Student: The target is a gammaproteobacterial member of the formamidopyrimidine-DNA glycosylase N-terminal domain superfamily.

Target sequence: MPELPEVETTRRGVEPHVKDQRVKRLLVREGRLRWPIPPDLPGLLQGQRIERVERRAKYLLFHTAAGALLVHLGMSGSLRLVPPSQQPARHDHFDIELAGGNVLRYNDPRRFGCCLWVAHGESHALLENLGP

Starting nanobody, numbered sequentially: QVQLQESGGGLVQAGGSLRLSCAASAAISRFYAMGWYRQAPGKERAAAAAATSGGTTYAADSVKGRFTISRDNAKNTVYLQMNSLKPEDTAVYYCAALRITYDAEYYWGQGTQVTVSS

The predicted pose of the binder on its target:
Amino acid sequence: MPELPEVETTRRGVEPHVKDQRVKRLLVREGRLRWPIPPDLPGLLQGQRIERVERRAKYLLFHTAAGALLVHLGMSGSLRLVPPSQQPARHDHFDIELAGGNVLRYNDPRRFGCCLWVAHGESHALLENLGP
Amino acid sequence: QVQLQESGGGLVQAGGSLRLSCAASAAISRFYAMGWYRQAPGKERAAAAAATSGGTTYAADSVKGRFTISRDNAKNTVYLQMNSLKPEDTAVYYCAALRITYDAEYYWGQGTQVTVSS
């Protein structure tokens, strides 16, 4: 089960490869997580530049000028950089395809994670109670 | 500690309408999203409709155009307007909420039965 140290390790491993990259596409293969991935999320994220990757509590926040993509790994989730030639496996729910060519791939066999959008104007109200 | 209380379920003829209500014991502005799941006989519980606090809505393909979700922050209540009901909409409907805390927190109501007769 990913805990704070594992989530921070993920943040550190991912950020150098995604920072300042534009999202080419969010590809959702399976949107049925515990809470459904919002169906408008691919359109909101496409073309956005990822400015930084933050961790707050057990969430990863991929910040853009328009808002943040919020990812929680749940009980069994993982988020890895893969080359575009790597075929998806079972439980690879979504990919973030980056302009630089790499793919950030989310796998979650138990489907307890989340993939959500937080608009810039809403981040204070929704995230104010998150700890470090 | 957050409690969700559903109301408005019942028996209705096909083609009819029902409005479900879900009252929360805390300000619904604190939730990232609220919505409705349903469990039909012999099936797994599945999301029917949901709305984020930012106004983004989700609806399952089977209910698009017929179900409308809305929020009333002043009353801490979420509504599901169900129109053009079909027998396959028969299910227990559960109010659900997602709060962004240390771990994603999911809150569930007790469920309300909706039965659509032909």

Every structure and binding effect we discuss is computed, not measured.

What do A33G and T101S do in the nanobody?

Tutor: They are predicted to improve binding, so this mutant becomes the parent. Glycine gives up most of alanine's contact with target W35, while serine keeps the backbone hydrogen bond to target Y59. These contacts don't explain the gain.

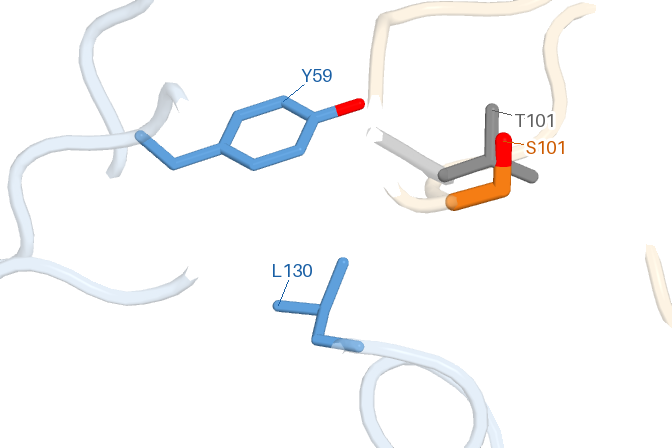
T101S beside target Y59 and L130, with the old side chain gray, the new one orange and target residues blue. In every panel, a dashed line is a polar contact in that particular model; the text counts only contacts that most of the models share.

Student: What about S101I?

Tutor: It scores below the parent. The backbone bond to target Y59 survives, but the binder's neighboring I100 loses contact with target L127, suggesting that extra bulk disturbs this part of CDR3.

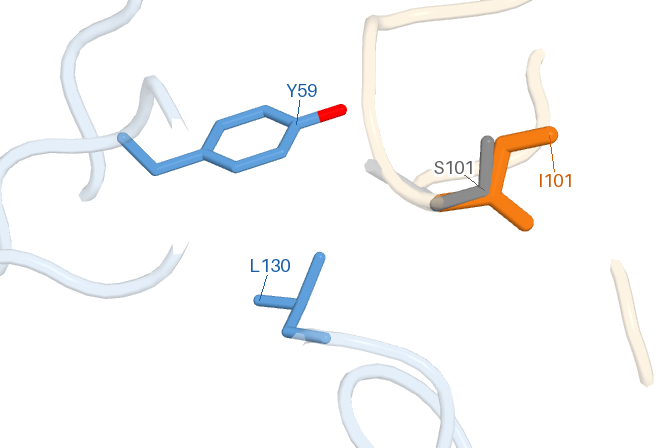
S101I beside target Y59 and L130.

Student: And A50V with L98G?

Tutor: Predicted binding is reduced. Valine rests against target W35 as alanine does, but glycine loses nearly all of leucine's contact with that ring. Uncovering the tryptophan may be the cost, though neither substitution is tested alone.

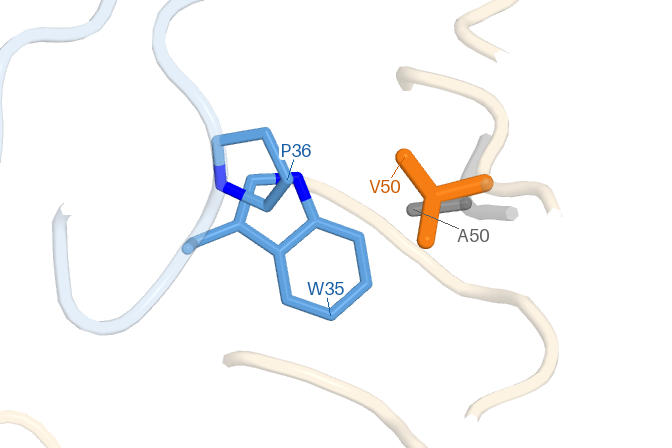
A50V near target W35 and P36.

Student: How do Y58R and A104Y fare?

Tutor: They score far below the parent. There, binder Y58 lies against target P36 and P39, and binder A104 bonds through its backbone to target Y59. The mutant cannot be placed reliably, so its contacts are unknown.

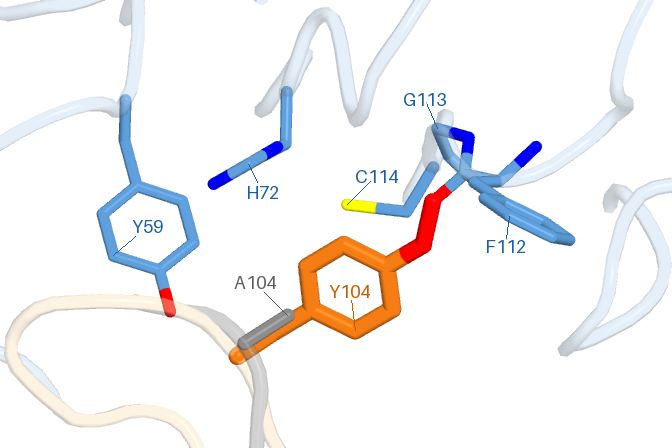
A104Y among target Y59, H72 and C114.

Student: What does Y58K do by itself?

Tutor: It is predicted to weaken binding greatly. Lysine trades the packing on target P36 and P39 for a salt bridge with target D40, which loses its contacts with binder T56. A charge pair seems a poor replacement for an aromatic face against proline rings.

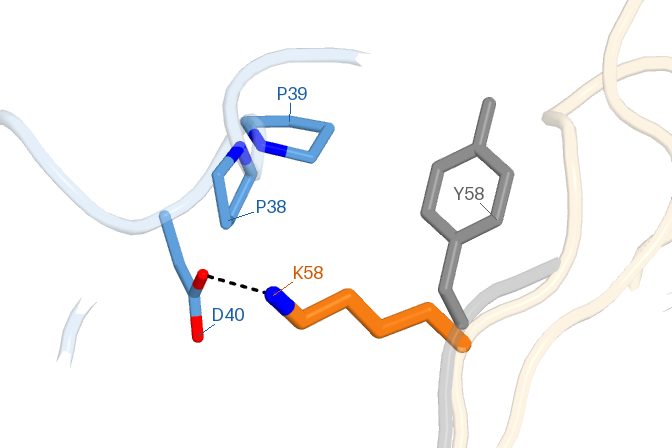
Y58K near target P38, P39 and D40, with the parent laid onto the new pose.

Student: What about Y32M with G54W?

Tutor: Predicted binding is sharply reduced. In the parent, Y32 touches target L116 and L126 and hydrogen-bonds to the backbone of target W117, while the G54 backbone bonds to target E122. Methionine lacks tyrosine's hydroxyl and tryptophan may crowd CDR2, but without a trustworthy mutant structure these are guesses.

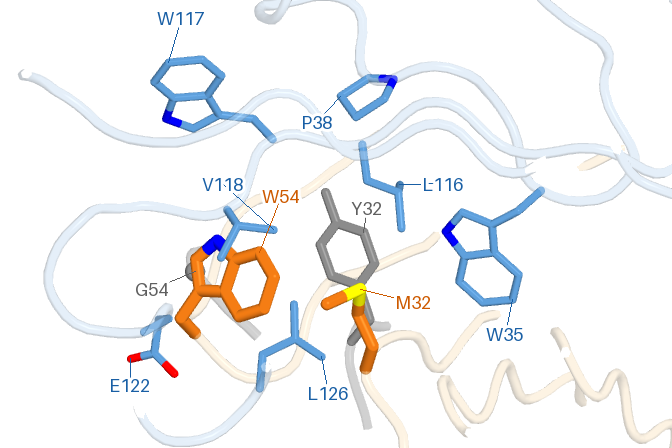
Y32M and G54W with target L116, W117, E122 and L126.

Student: And Y32S with Y106W?

Tutor: This mutant scores far below the parent, and its placement is uncertain. Serine is probably too short to reach the partners of binder Y32, and tryptophan may not fit where binder Y106 meets target R34 and W35. Either could be responsible.

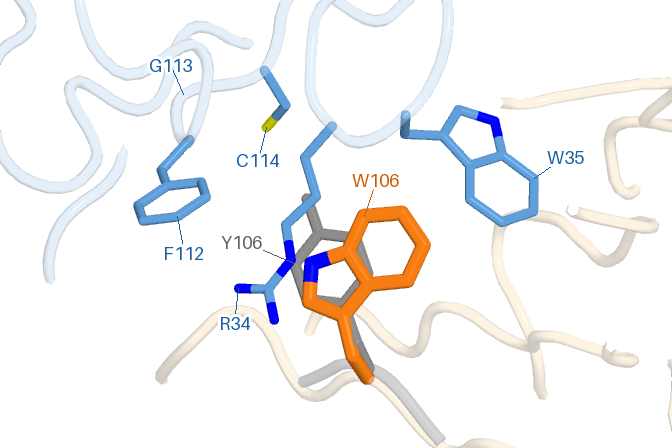
Y106W near target R34 and W35, with the mutant laid onto the parent's pose.

Student: What happens with G35I and T56N?

Tutor: They are predicted to impair binding severely. Isoleucine presses against target W35 and P36, where glycine only grazes the tryptophan. Asparagine, however, loses threonine's hydrogen bond and packing with target D40. That loss may outweigh the new contacts, or isoleucine may crowd the interface.

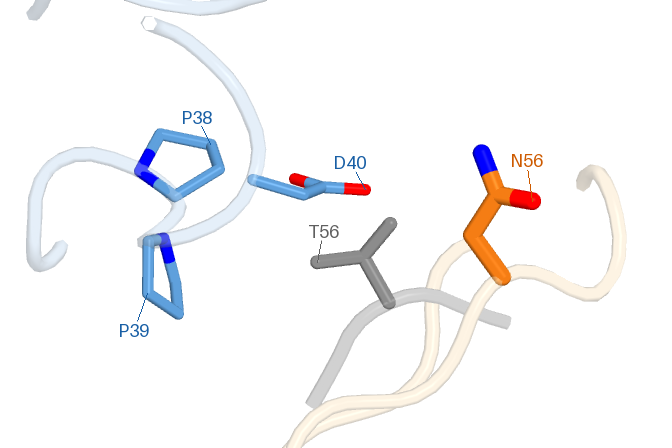
T56N near target P38, P39 and D40.

Student: How about Y58L with I100G?

Tutor: Predicted binding is greatly reduced, and no dependable complex emerges. Leucine replaces the ring lying on target P36 and P39, while glycine removes the side chain touching target Y59, L70, L116, L127 and L130. Both substitutions plausibly cost nonpolar packing.

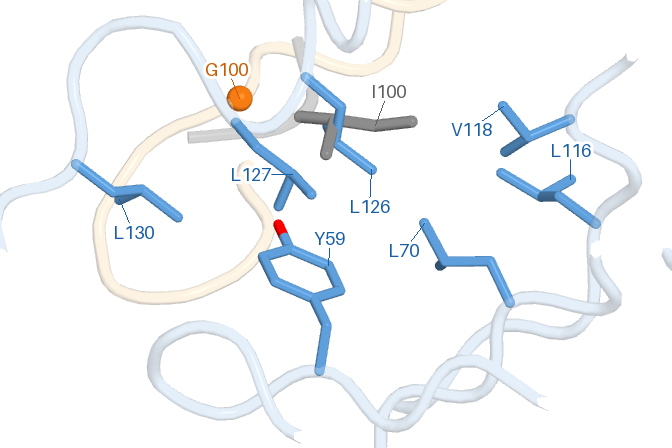
I100G among target Y59, L70, L116, L127 and L130.

Student: What does A104P do?

Tutor: It is predicted to strengthen binding and is carried into the parent. Alanine's backbone bond to target Y59 gives way to proline packing against target Y59, H72 and C114. Binder Y32 and Y106 also gain contacts with target W35. Proline probably fills a small hollow, and its ring may stiffen CDR3.

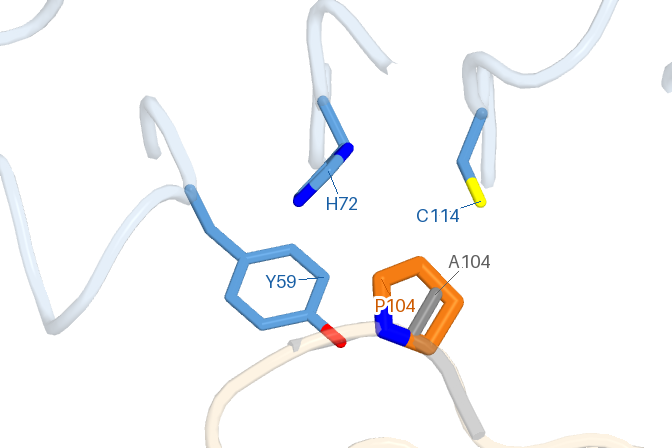
A104P with target Y59, H72 and C114.

Student: And G33S with L98K?

Tutor: The pair scores far below the new parent, in which G33 skims target W35 and L98 leans on it. A charge may be unwelcome on that nonpolar ring, or serine may crowd it, but the modelled complex is too uncertain to tell.

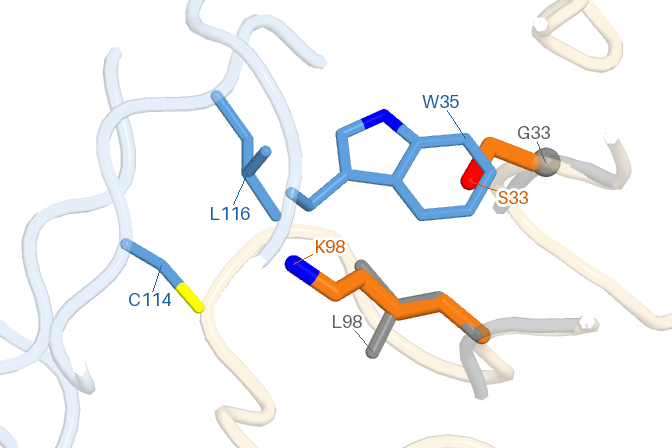
L98K and G33S near target W35, C114 and L116, with the mutant laid onto the parent's pose.

Student: What if G33S comes with Y102D?

Tutor: Predicted binding is much reduced. Serine makes fuller contact with target W35 than glycine does. Aspartate exchanges tyrosine's packing on target A57 and K58 for a hydrogen bond to the backbone of target G131, and binder T56 lets go of target D40. G33S never appears alone, so its share is unclear.

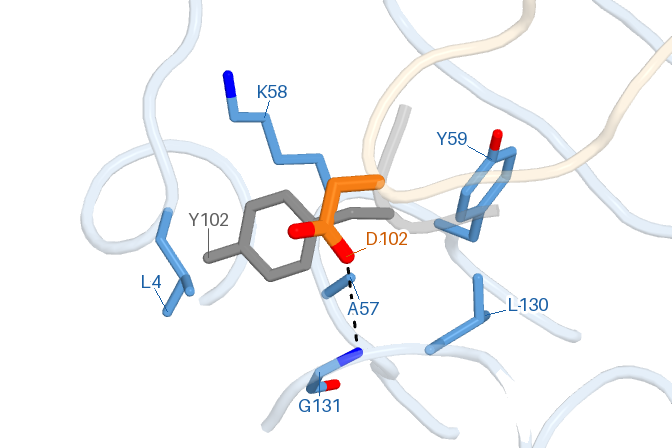
Y102D near target A57, K58 and G131.

Student: How do Y58V and R99S fare?

Tutor: They are predicted to weaken binding markedly. Valine keeps target P39 but touches P38 instead of P36. Binder position 99 only brushes the target, at N129 before and Y59 after. Given Y58K, the missing aromatic ring is the likelier cause, though this pair cannot establish it.

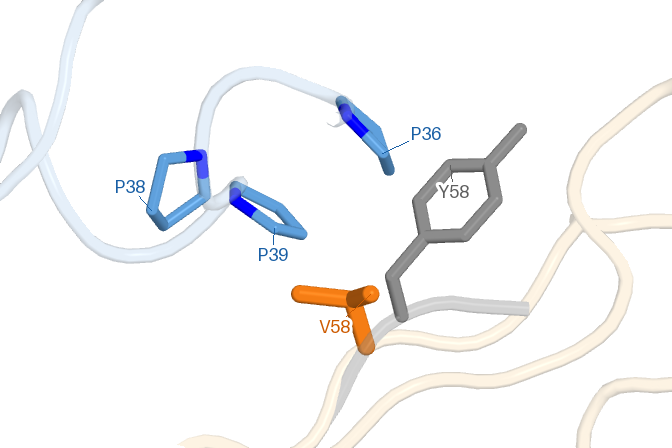
Y58V beside target P36, P38 and P39.

Student: What about I100M?

Tutor: It scores far below the parent. Methionine retains target L70 and L130 but loses Y59 and L127, and farther away binder T56 parts from target D40. Both side chains are hydrophobic, so shape seems to matter: a flexible, unbranched one may suit this patch poorly.

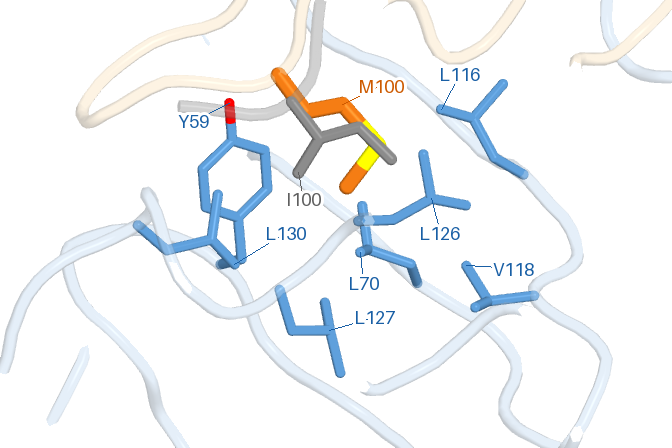
I100M among target Y59, L70, L127 and L130.

Student: What do G33N and S101N do?

Tutor: They are predicted to impair binding greatly. In the parent, G33 in CDR1 just grazes target W35, and S101 in CDR3 bonds through its backbone to target Y59. Asparagine adds bulk at both sites, and crowding at 101 would agree with S101I, but the mutant's position on the target is too doubtful to blame either substitution.

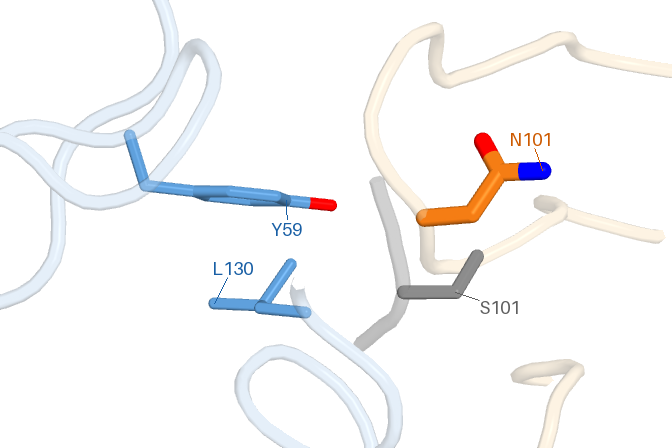
S101N beside target Y59 and L130.

Student: And T56S with I100L?

Tutor: Predicted binding is improved, and both substitutions are kept. Serine preserves the hydrogen bond to target D40 without threonine's packing. Leucine only lightly touches isoleucine's partners, target Y59, L70, L127 and L130, along with L116, L126 and N129. Binder Y32 gains packing on target W117 and binder Y37 on target W35, while binder D103 loses its salt bridge to target K58. These mixed changes don't clearly explain the gain, and neither substitution can be credited alone.

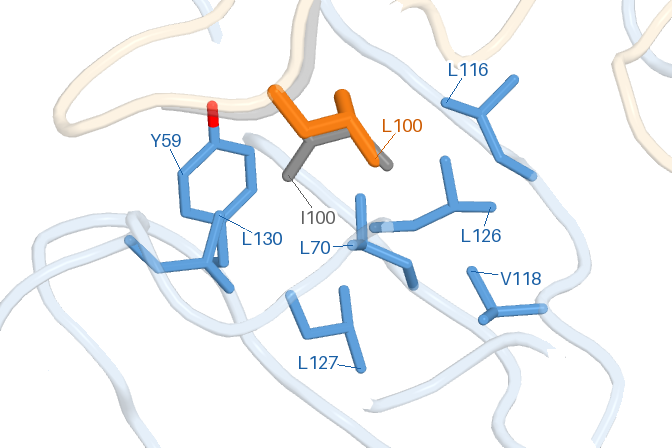
I100L among target Y59, L70, L116, L126, L127 and L130.

Student: Which design is best overall?

Tutor: The one carrying A33G, T56S, I100L, T101S and A104P. It scores far above the start, and its interface is confidently modelled.

Its sequence: QVQLQESGGGLVQAGGSLRLSCAASAAISRFYGMGWYRQAPGKERAAAAAATSGGSTYAADSVKGRFTISRDNAKNTVYLQMNSLKPEDTAVYYCAALRLSYDPEYYWGQGTQVTVSS

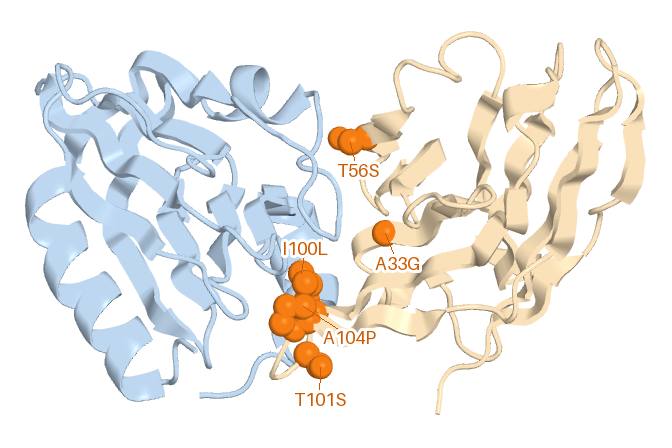
The whole final complex, with the target pale blue, the binder pale orange and side chains that differ from the start as orange spheres.

Student: So what does this target want from a binder?

Tutor: The predictions favor well-fitted nonpolar surfaces supported by hydrogen bonds. Single substitutions give the clearest evidence: tyrosine at binder position 58 against target P36 and P39, proline at 104 against target Y59, H72 and C114, and small serine over isoleucine at 101. At binder position 100, a branched hydrophobic side chain, isoleucine or leucine, appears to suit the target's leucine-rich patch.

Paired substitutions suggest, less firmly, keeping binder Y32 on target L116, W117 and L126, a small hydroxyl side chain at 56 for target D40, and binder Y102 on target A57. Around target W35, the best design holds binder Y37, A50, L98 and Y106, with glycine at 33.

The predictions argue against lysine at binder position 58, even with its salt bridge, and against methionine at 100. Replacing interface tyrosines or cutting hydrophobic side chains at 98 or 100 back to glycine also looks best avoided, since every mutant that does so scores below its parent.